# Fitting a minibinder to a nitroreductase, swap by swap

A histidine stands out among the largely hydrophobic side chains of one helix in our target, a nitroreductase from Actinomycetota. That helix, its neighboring loops and a few strands form the site for a three-helix binder of 63 residues.

Target: MAEPIWGDWGPKLMNKAHWVVLTLSGGRLLNKPFGMPLVELHTVGRKSGLPRSCYLTTPVHDDQRIVLVASKGGDDRHPDWYRNLVASPDAELVLDGERLRVHARTATPDEKAELWPQVVKAYRGYANYQKRTTRDIPLVICELV

Starting binder: QSESEKKAYEEIKQDFKKEILSDLKAFLKKNPDKKLQKEVIEAVKEFFKSPQFKELVRFFKNQ

A model of the two together, with the target as the first chain:
Amino acid sequence: MAEPIWGDWGPKLMNKAHWVVLTLSGGRLLNKPFGMPLVELHTVGRKSGLPRSCYLTTPVHDDQRIVLVASKGGDDRHPDWYRNLVASPDAELVLDGERLRVHARTATPDEKAELWPQVVKAYRGYANYQKRTTRDIPLVICELV
Amino acid sequence: QSESEKKAYEEIKQDFKKEILSDLKAFLKKNPDKKLQKEVIEAVKEFFKSPQFKELVRFFKNQ
């Protein structure tokens, strides 16, 4: 029996109640909350200099890049991981069990305008988060090195 | 800010509830079998009470 690399979240999707909800969604919740790949991001703390890590998901990725959304659930403040990446943009992440070296940069306004429809298509909640803050939620483009 | 974080949690929770209840409403309209409807309604209620739903909300709040 192989556990998903996403921790306990995957096995708990086998519960009858979870199965019913996933089926009702027509696959939207299957692929968006739990079907979007889990990303383990490793950064350097901008104040401490110490290693930091967090778990995120990616709404858009391919062989060249992984897009992250600095949403913090619609909070007016940037998440700490974003601040860390701005200060130290050469980082590592784990995606699908593979450790990858990346160079992170904030999407330009034109790049965000092009990506945003795809980001929202993956998870509509990002649009709701943007409505709840005047902060222009950054998209972070992590390019494989 | 504990009060701001609690508000964000509740807003995200309601976002998920709204989507799931909309899907439920569509299902009930398409499936008139009352026994099946009752079972699906109860499953949705149980999901909203589950630790997995709370974990889902917290995961997205902490992005």

All structures and binding effects here are predicted by computer, and none is measured in a laboratory. Each mutant is built on the current lead, the best design so far, and replaces it only by ranking better. Swaps are always in the binder.

## 1. Positions 50 and 63

We begin with serine 50 to asparagine and glutamine 63 to tyrosine. Ser50, in a loop, grazes the target's His18. The terminal Gln63 rests on the target's Leu56 and hydrogen-bonds to Thr57 and Trp81.

When the pair is modeled, the complex is destabilized. No reliable docked arrangement emerges, so although losing the glutamine's hydrogen bonds could matter, neither swap can be singled out.

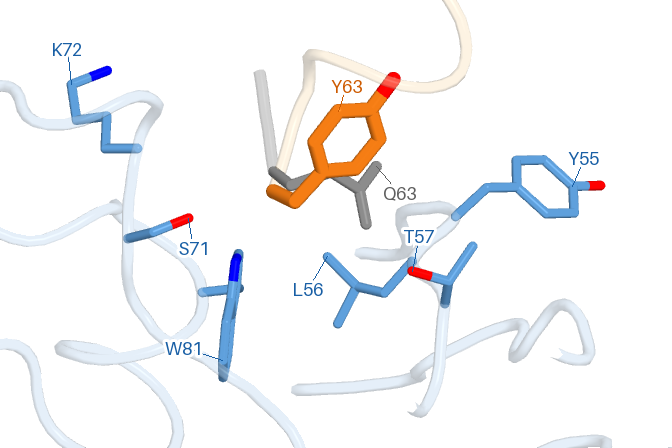
Glutamine 63 to tyrosine near the target's Leu56, Thr57 and Trp81, with the old side chain gray, the new one orange and target residues blue. Only one of the repeated predictions is pictured each time, with dashes for its possible hydrogen bonds; the text follows the consensus of the predictions, so the two can differ.

## 2. Position 59

Next is phenylalanine 59 to tryptophan, on the third helix. Phe59 lies against the target's Leu38, Tyr55, Leu56 and Thr57.

Compared with the current lead, this mutant is predicted to bind far more tightly, and it takes over. Trp59 gives up Thr57 but reaches the target's Ile5, Trp6 and Pro33, and hydrogen-bonds to the backbone of Tyr55. The larger ring probably fills this hydrophobic patch better, while its NH supplies a donor that phenylalanine lacks.

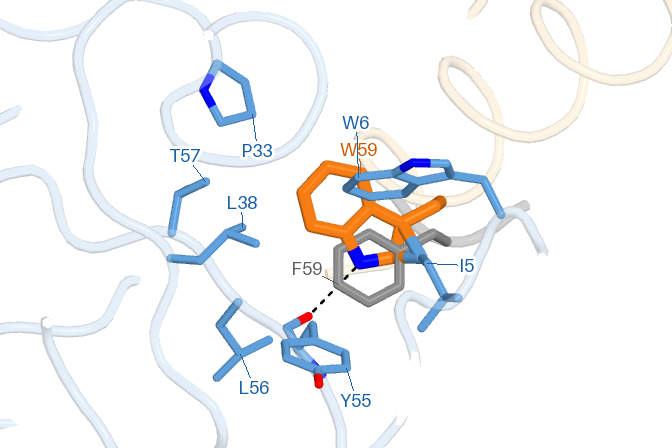
Phenylalanine 59 to tryptophan among the target's Ile5, Trp6, Pro33, Leu38 and Tyr55.

## 3. Position 40

Valine 40 to isoleucine alters a second-helix residue that touches the target's Val20 and Leu24.

The modeled interface is plausibly as stable as before. Isoleucine meets the same partners, so its extra carbon seems to add little.

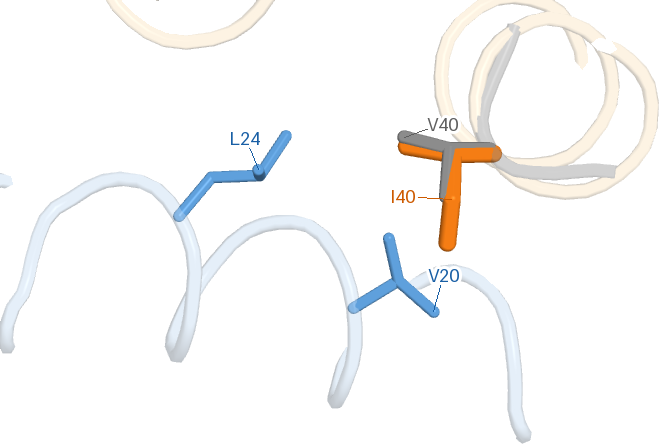
Valine 40 to isoleucine beside the target's Val20 and Leu24.

## 4. Position 15

On the first helix comes aspartate 15 to glutamate. In the current lead, Asp15 sits against the target's Phe34 and Tyr123, hydrogen-bonding to the latter.

Modeling this swap destabilizes the complex. Glu15 touches both rings but loses the hydrogen bond, perhaps because the longer chain misplaces the carboxylate.

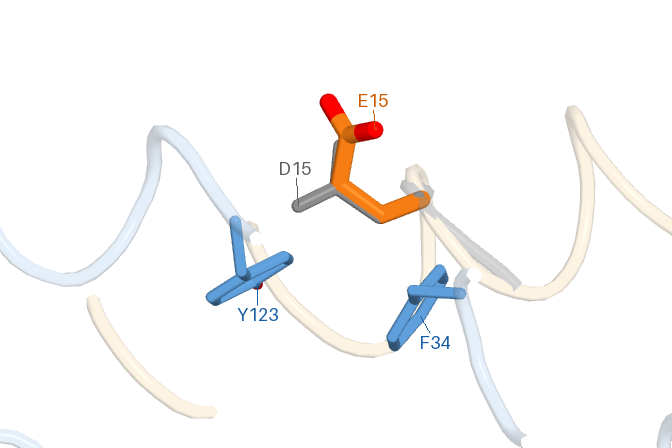
Aspartate 15 to glutamate beside the target's Phe34 and Tyr123.

## 5. Position 46

Glutamate 46 to leucine removes a charge from the second helix, where Glu46 leans on the target's Ala17.

Mutant and current lead are predicted to bind about equally. Leucine only brushes Ala17, which probably offers too little surface to reward a greasier partner.

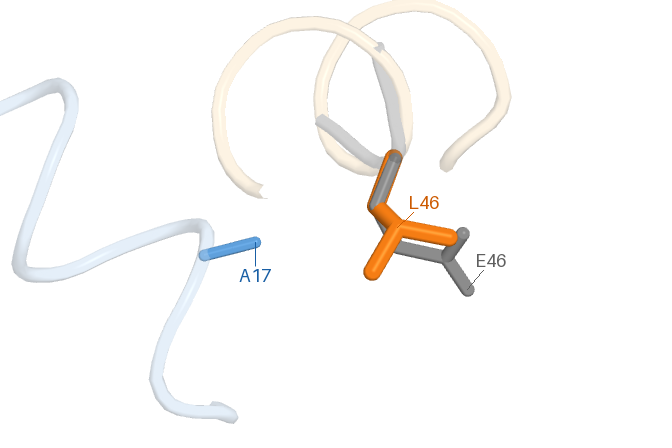
Glutamate 46 to leucine near the target's Ala17.

## 6. Position 60

Phenylalanine 60 to histidine changes a third-helix ring nestled against the target's Phe34, Met36 and Tyr123.

The computed interface is plausibly less stable. His60 gains a hydrogen bond to the target's Tyr129 but loses Met36. The polar contact apparently cannot repay the lost hydrophobic packing.

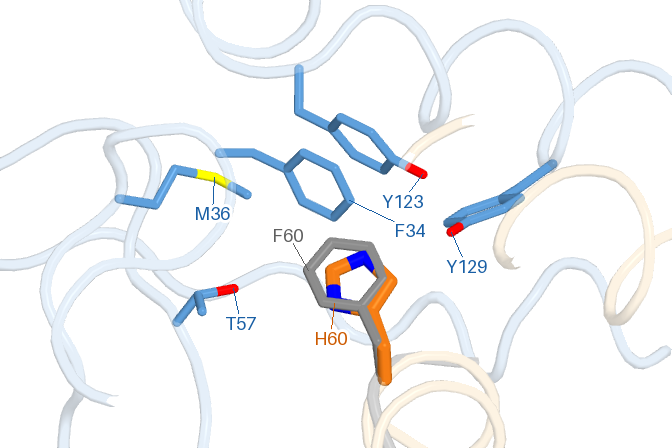
Phenylalanine 60 to histidine among the target's Phe34, Met36, Tyr123 and Tyr129.

## 7. Position 15

Aspartate 15 to leucine puts a nonpolar group of similar size where Asp15 meets the target's Phe34 and hydrogen-bonds to Tyr123.

In the model, the complex is destabilized. Like glutamate, leucine keeps the ring contacts without the hydrogen bond, which suggests that this bond is what makes aspartate valuable.

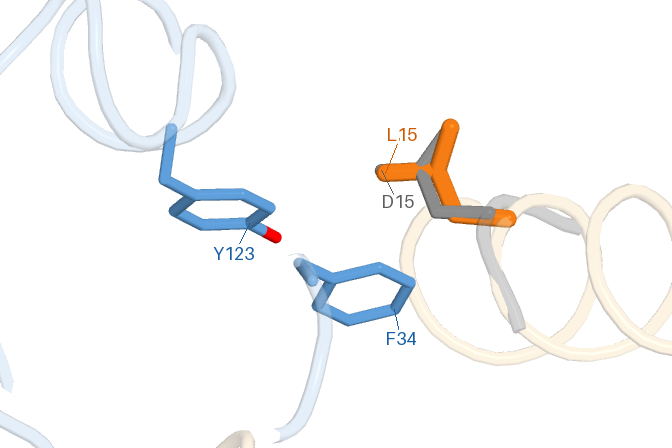
Aspartate 15 to leucine beside the target's Phe34 and Tyr123.

## 8. Positions 12 and 60

This mutant combines isoleucine 12 to threonine with phenylalanine 60 to methionine. Ile12, on the first helix, touches the target's Tyr129, while Phe60 meets Phe34, Met36 and Tyr123.

Its predicted binding is far weaker than the current lead's. Thr12 only skims the target's Tyr123 and Tyr129. Met60 reaches Thr57 and makes a backbone hydrogen bond to Tyr129 but loses Met36, and the binder's Gln63 loses hydrogen bonds to Thr57 and Trp81. Removing the ring may be costly, though the swaps are not separated.

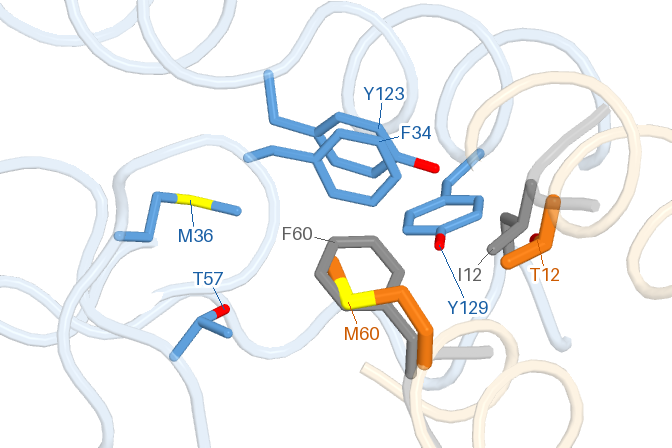
Phenylalanine 60 to methionine and isoleucine 12 to threonine, with the target's Phe34, Met36, Thr57, Tyr123 and Tyr129.

## 9. Positions 59 and 62

Here tryptophan 59 to phenylalanine accompanies asparagine 62 to phenylalanine. Trp59 spans the patch around the target's Pro33, Leu38 and Tyr55, while Asn62, also on the third helix, grazes Lys72.

The predicted interface is much less stable, with no dependable placement of the binder. Undoing the tryptophan probably contributes, but the starting binder docks with Phe59, so Phe62 may do harm too.

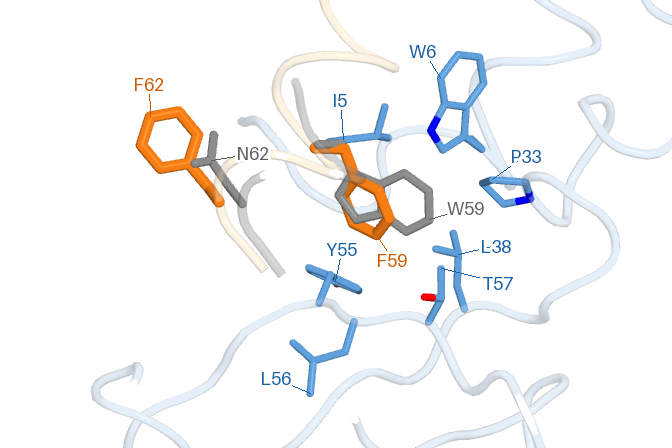
Tryptophan 59 to phenylalanine and asparagine 62 to phenylalanine, with the target's Pro33, Leu38 and Tyr55.

## 10. Position 40

Valine 40 to threonine introduces a hydroxyl where Val40 meets the target's Val20 and Leu24.

When this is modeled, the complex is essentially unaffected. Thr40 keeps Leu24 and lets go of Val20. Since isoleucine is also neutral, this position appears forgiving.

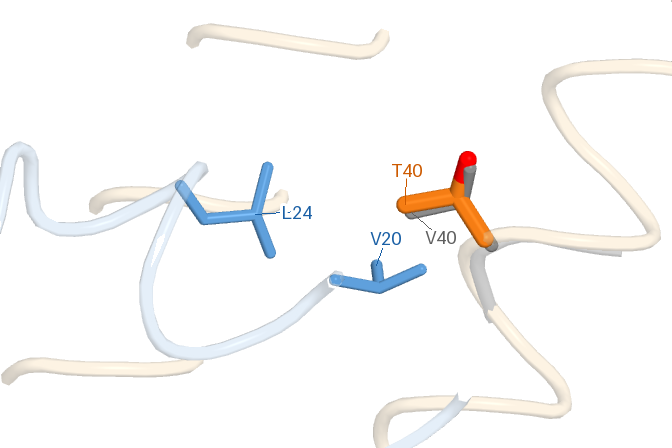
Valine 40 to threonine beside the target's Val20 and Leu24.

## 11. Position 27

Phenylalanine 27 to tyrosine modifies a first-helix ring resting on the target's Leu24.

The mutant is expected to bind much like the current lead. The ring contact survives, and the hydroxyl finds no target partner.

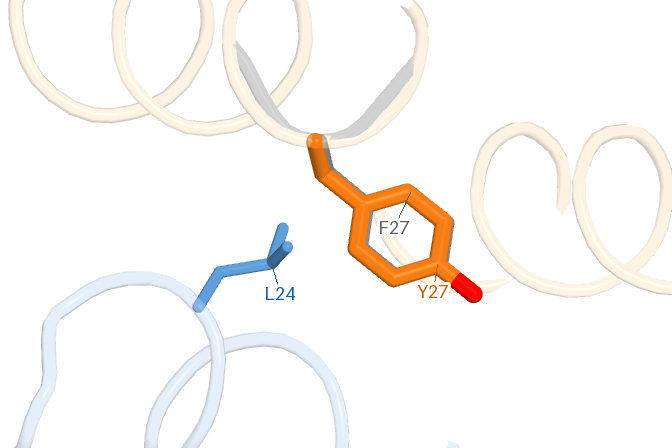
Phenylalanine 27 to tyrosine against the target's Leu24.

## 12. Position 23

Aspartate 23 to glutamate lengthens a first-helix acid that touches the target's Leu24 and forms a salt bridge with Arg28.

The modeled interface is plausibly just as stable. Glu23 keeps both contacts and adds the target's Ser25. Arginine's flexible side chain can presumably accommodate either length.

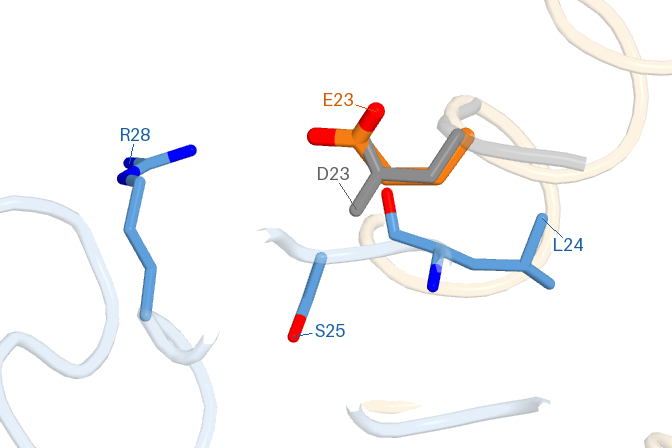
Aspartate 23 to glutamate with the target's Leu24, Ser25 and Arg28.

## 13. Position 39

Glutamate 39 to aspartate shortens a second-helix acid that just reaches the target's Lys16.

Modeling leaves the complex about as stable as before. Asp39 has no lasting target contact, so the original touch probably contributes little.

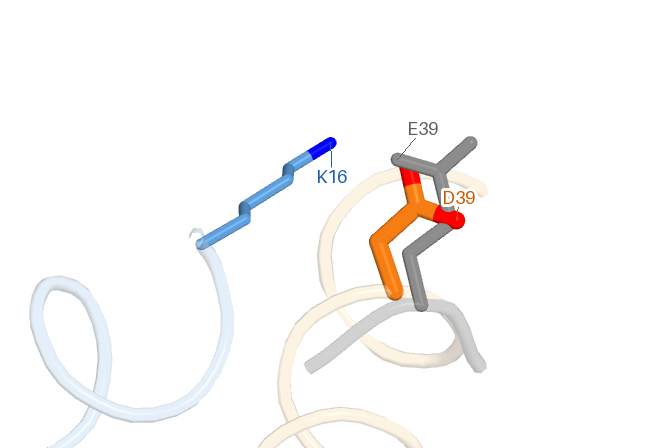
Glutamate 39 to aspartate near the target's Lys16.

## 14. Positions 4 and 60

Serine 4 to lysine is paired with phenylalanine 60 to tryptophan. Ser4, early in the first helix, brushes the target's Arg132, and Phe60 contacts Phe34, Met36 and Tyr123.

Predicted binding roughly matches the current lead's. Lys4 forms a salt bridge with the target's Asp76 and hydrogen-bonds to the Arg132 backbone. Trp60 keeps the old partners, adds Pro33 and Thr57, and hydrogen-bonds to Tyr129. However, the binder's Trp59 loses the target's Leu56, and Gln63 loses a hydrogen bond to Thr57, so gains and losses may cancel.

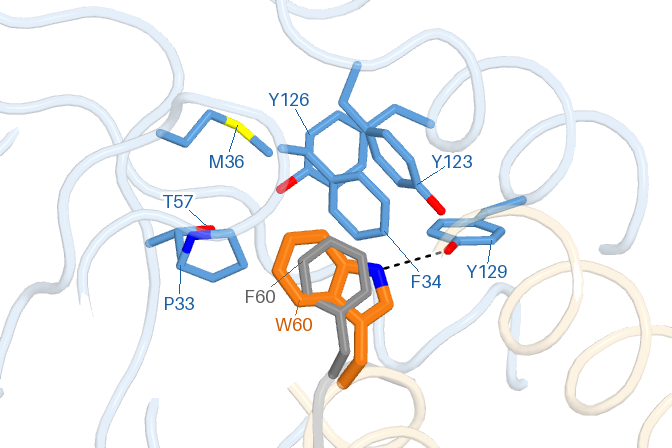
Phenylalanine 60 to tryptophan among the target's Pro33, Phe34, Met36, Tyr123 and Tyr129.

## 15. Position 5

Glutamate 5 to aspartate trims a first-helix acid lying near the target's similarly charged Asp75.

The computed interface is plausibly no more or less stable. Asp5 remains close to Asp75, so any repulsion likely persists.

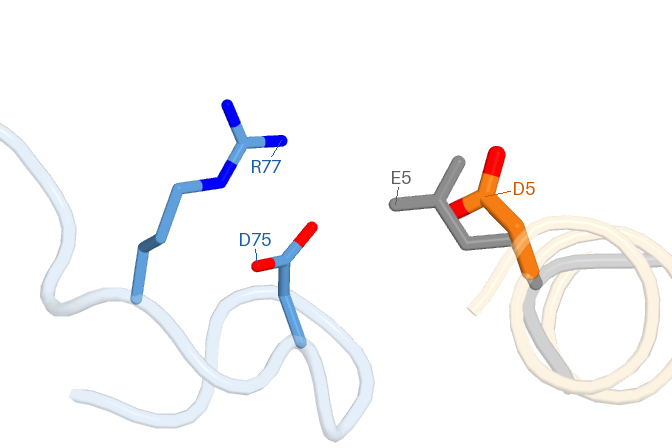
Glutamate 5 to aspartate near the target's Asp75 and Arg77.

## 16. Positions 24 and 52

This mutant carries leucine 24 to proline and glutamine 52 to tyrosine. The binder's Leu24, in the first helix, meets the target's own Leu24. Gln52, in the third, rests on the target's Trp9 and His18 and hydrogen-bonds to the histidine.

With both modeled, the complex is greatly destabilized and has no trustworthy arrangement. Proline may break the helix, or tyrosine may disrupt the His18 contact. This mutant cannot tell us which.

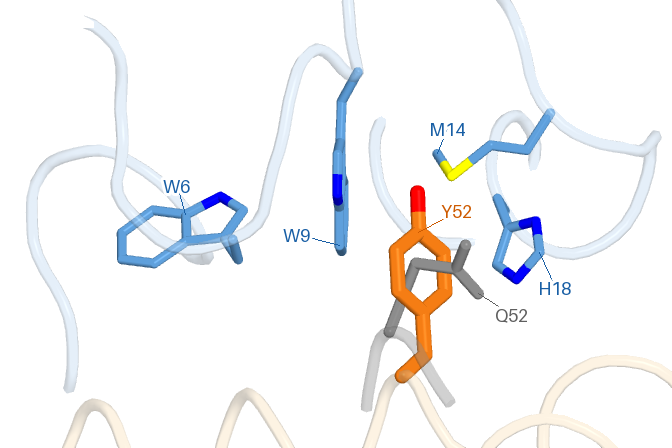
Glutamine 52 to tyrosine, laid onto the earlier design's pose, near the target's Trp9 and His18.

## 17. Positions 43 and 44

Alanine 43 to valine and valine 44 to serine are neighbors on the second helix. Ala43 touches the target's Ala17 and Val20, while Val44 skims Val21 and Leu24.

The mutant and the current lead should bind similarly, by prediction. Val43 adds the target's Val21, Ser44 loses Leu24, and the binder's Val40 also slips off that leucine. Packing seems to be redistributed without net gain.

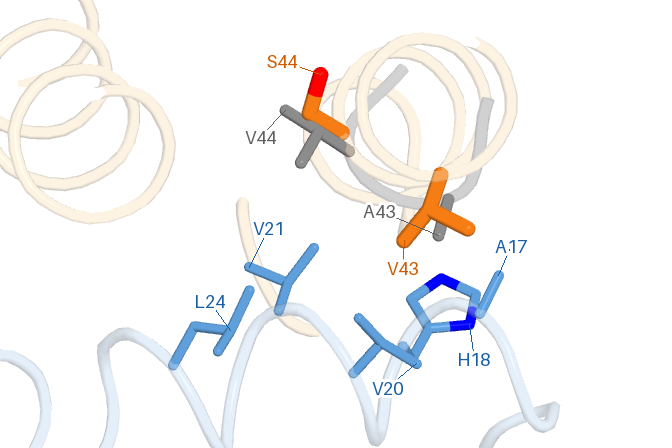
Alanine 43 to valine and valine 44 to serine facing the target's Ala17, Val20, Val21 and Leu24.

## 18. Positions 12 and 61

Isoleucine 12 to threonine now joins lysine 61 to leucine. Ile12 touches the target's Tyr129, and Lys61, on the third helix, shares a backbone-to-backbone hydrogen bond with Gly73.

The modeled interface is plausibly more stable, and this mutant becomes the current lead. Leu61 keeps the backbone bond and settles against Gly73 and Tyr129, while Thr12 hydrogen-bonds to that tyrosine. The binder's Ser4 gains hydrogen bonds to the target's Arg132 as Glu11 loses its salt bridge there.

Leucine may cover the tyrosine ring while threonine supplies a polar partner. Neither earns sole credit, and Thr12's appearance in the much poorer mutant 8 suggests that context matters.

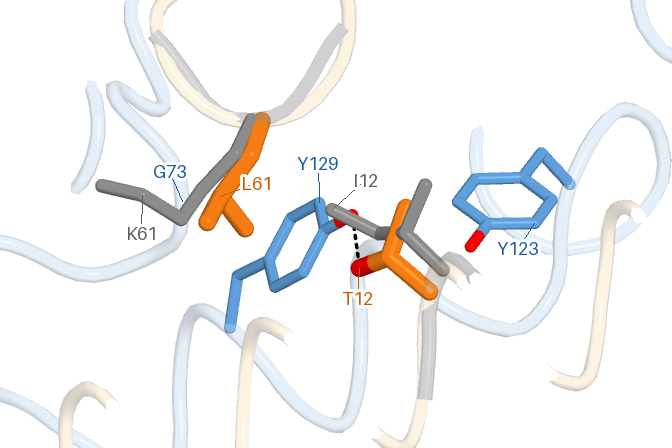
Lysine 61 to leucine and isoleucine 12 to threonine with the target's Gly73, Tyr123 and Tyr129.

## What this target wants

The best design carries Thr12, Trp59 and Leu61. It ranks far above the starting binder in the predictions, with a confidently modeled interface.

Final binder: QSESEKKAYEETKQDFKKEILSDLKAFLKKNPDKKLQKEVIEAVKEFFKSPQFKELVRWFLNQ

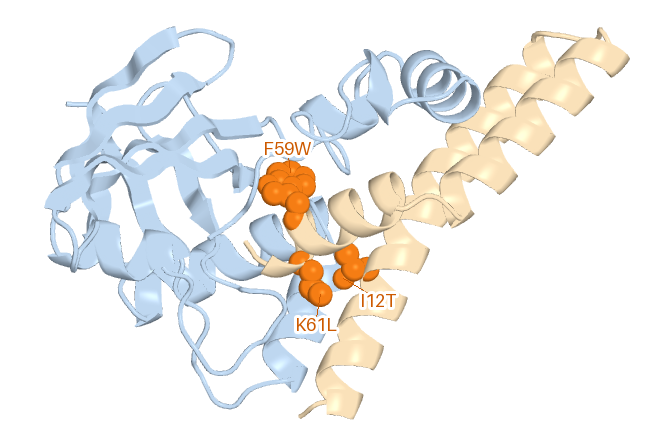
The whole final complex, with the target pale blue, the binder pale orange and side chains that differ from the start as orange spheres.

The predictions most clearly favor tryptophan at binder position 59, covering a hydrophobic patch and hydrogen-bonding to the target's Tyr55 backbone. They favor a large aromatic ring at 60 that reaches the target's Met36, and aspartate at 15 to hydrogen-bond with Tyr123. Thr12 and Leu61 are favored as a pair around the target's Tyr129.

Along the target helix bearing Val20 and Leu24, the binder's Phe16, Ile20 and Phe47 help provide hydrophobic cover, though they are never varied. Nearby positions 27, 39, 40 and 46 tolerate the swaps tried, and either acid at 23 pairs with the target's Arg28.

The predictions disfavor histidine at 60 and glutamate or leucine at 15. On the weaker evidence of paired swaps, they also argue against methionine at 60, phenylalanine at 62, proline at 24, asparagine at 50, and replacing the hydrogen-bonding Gln52 or Gln63 with tyrosine.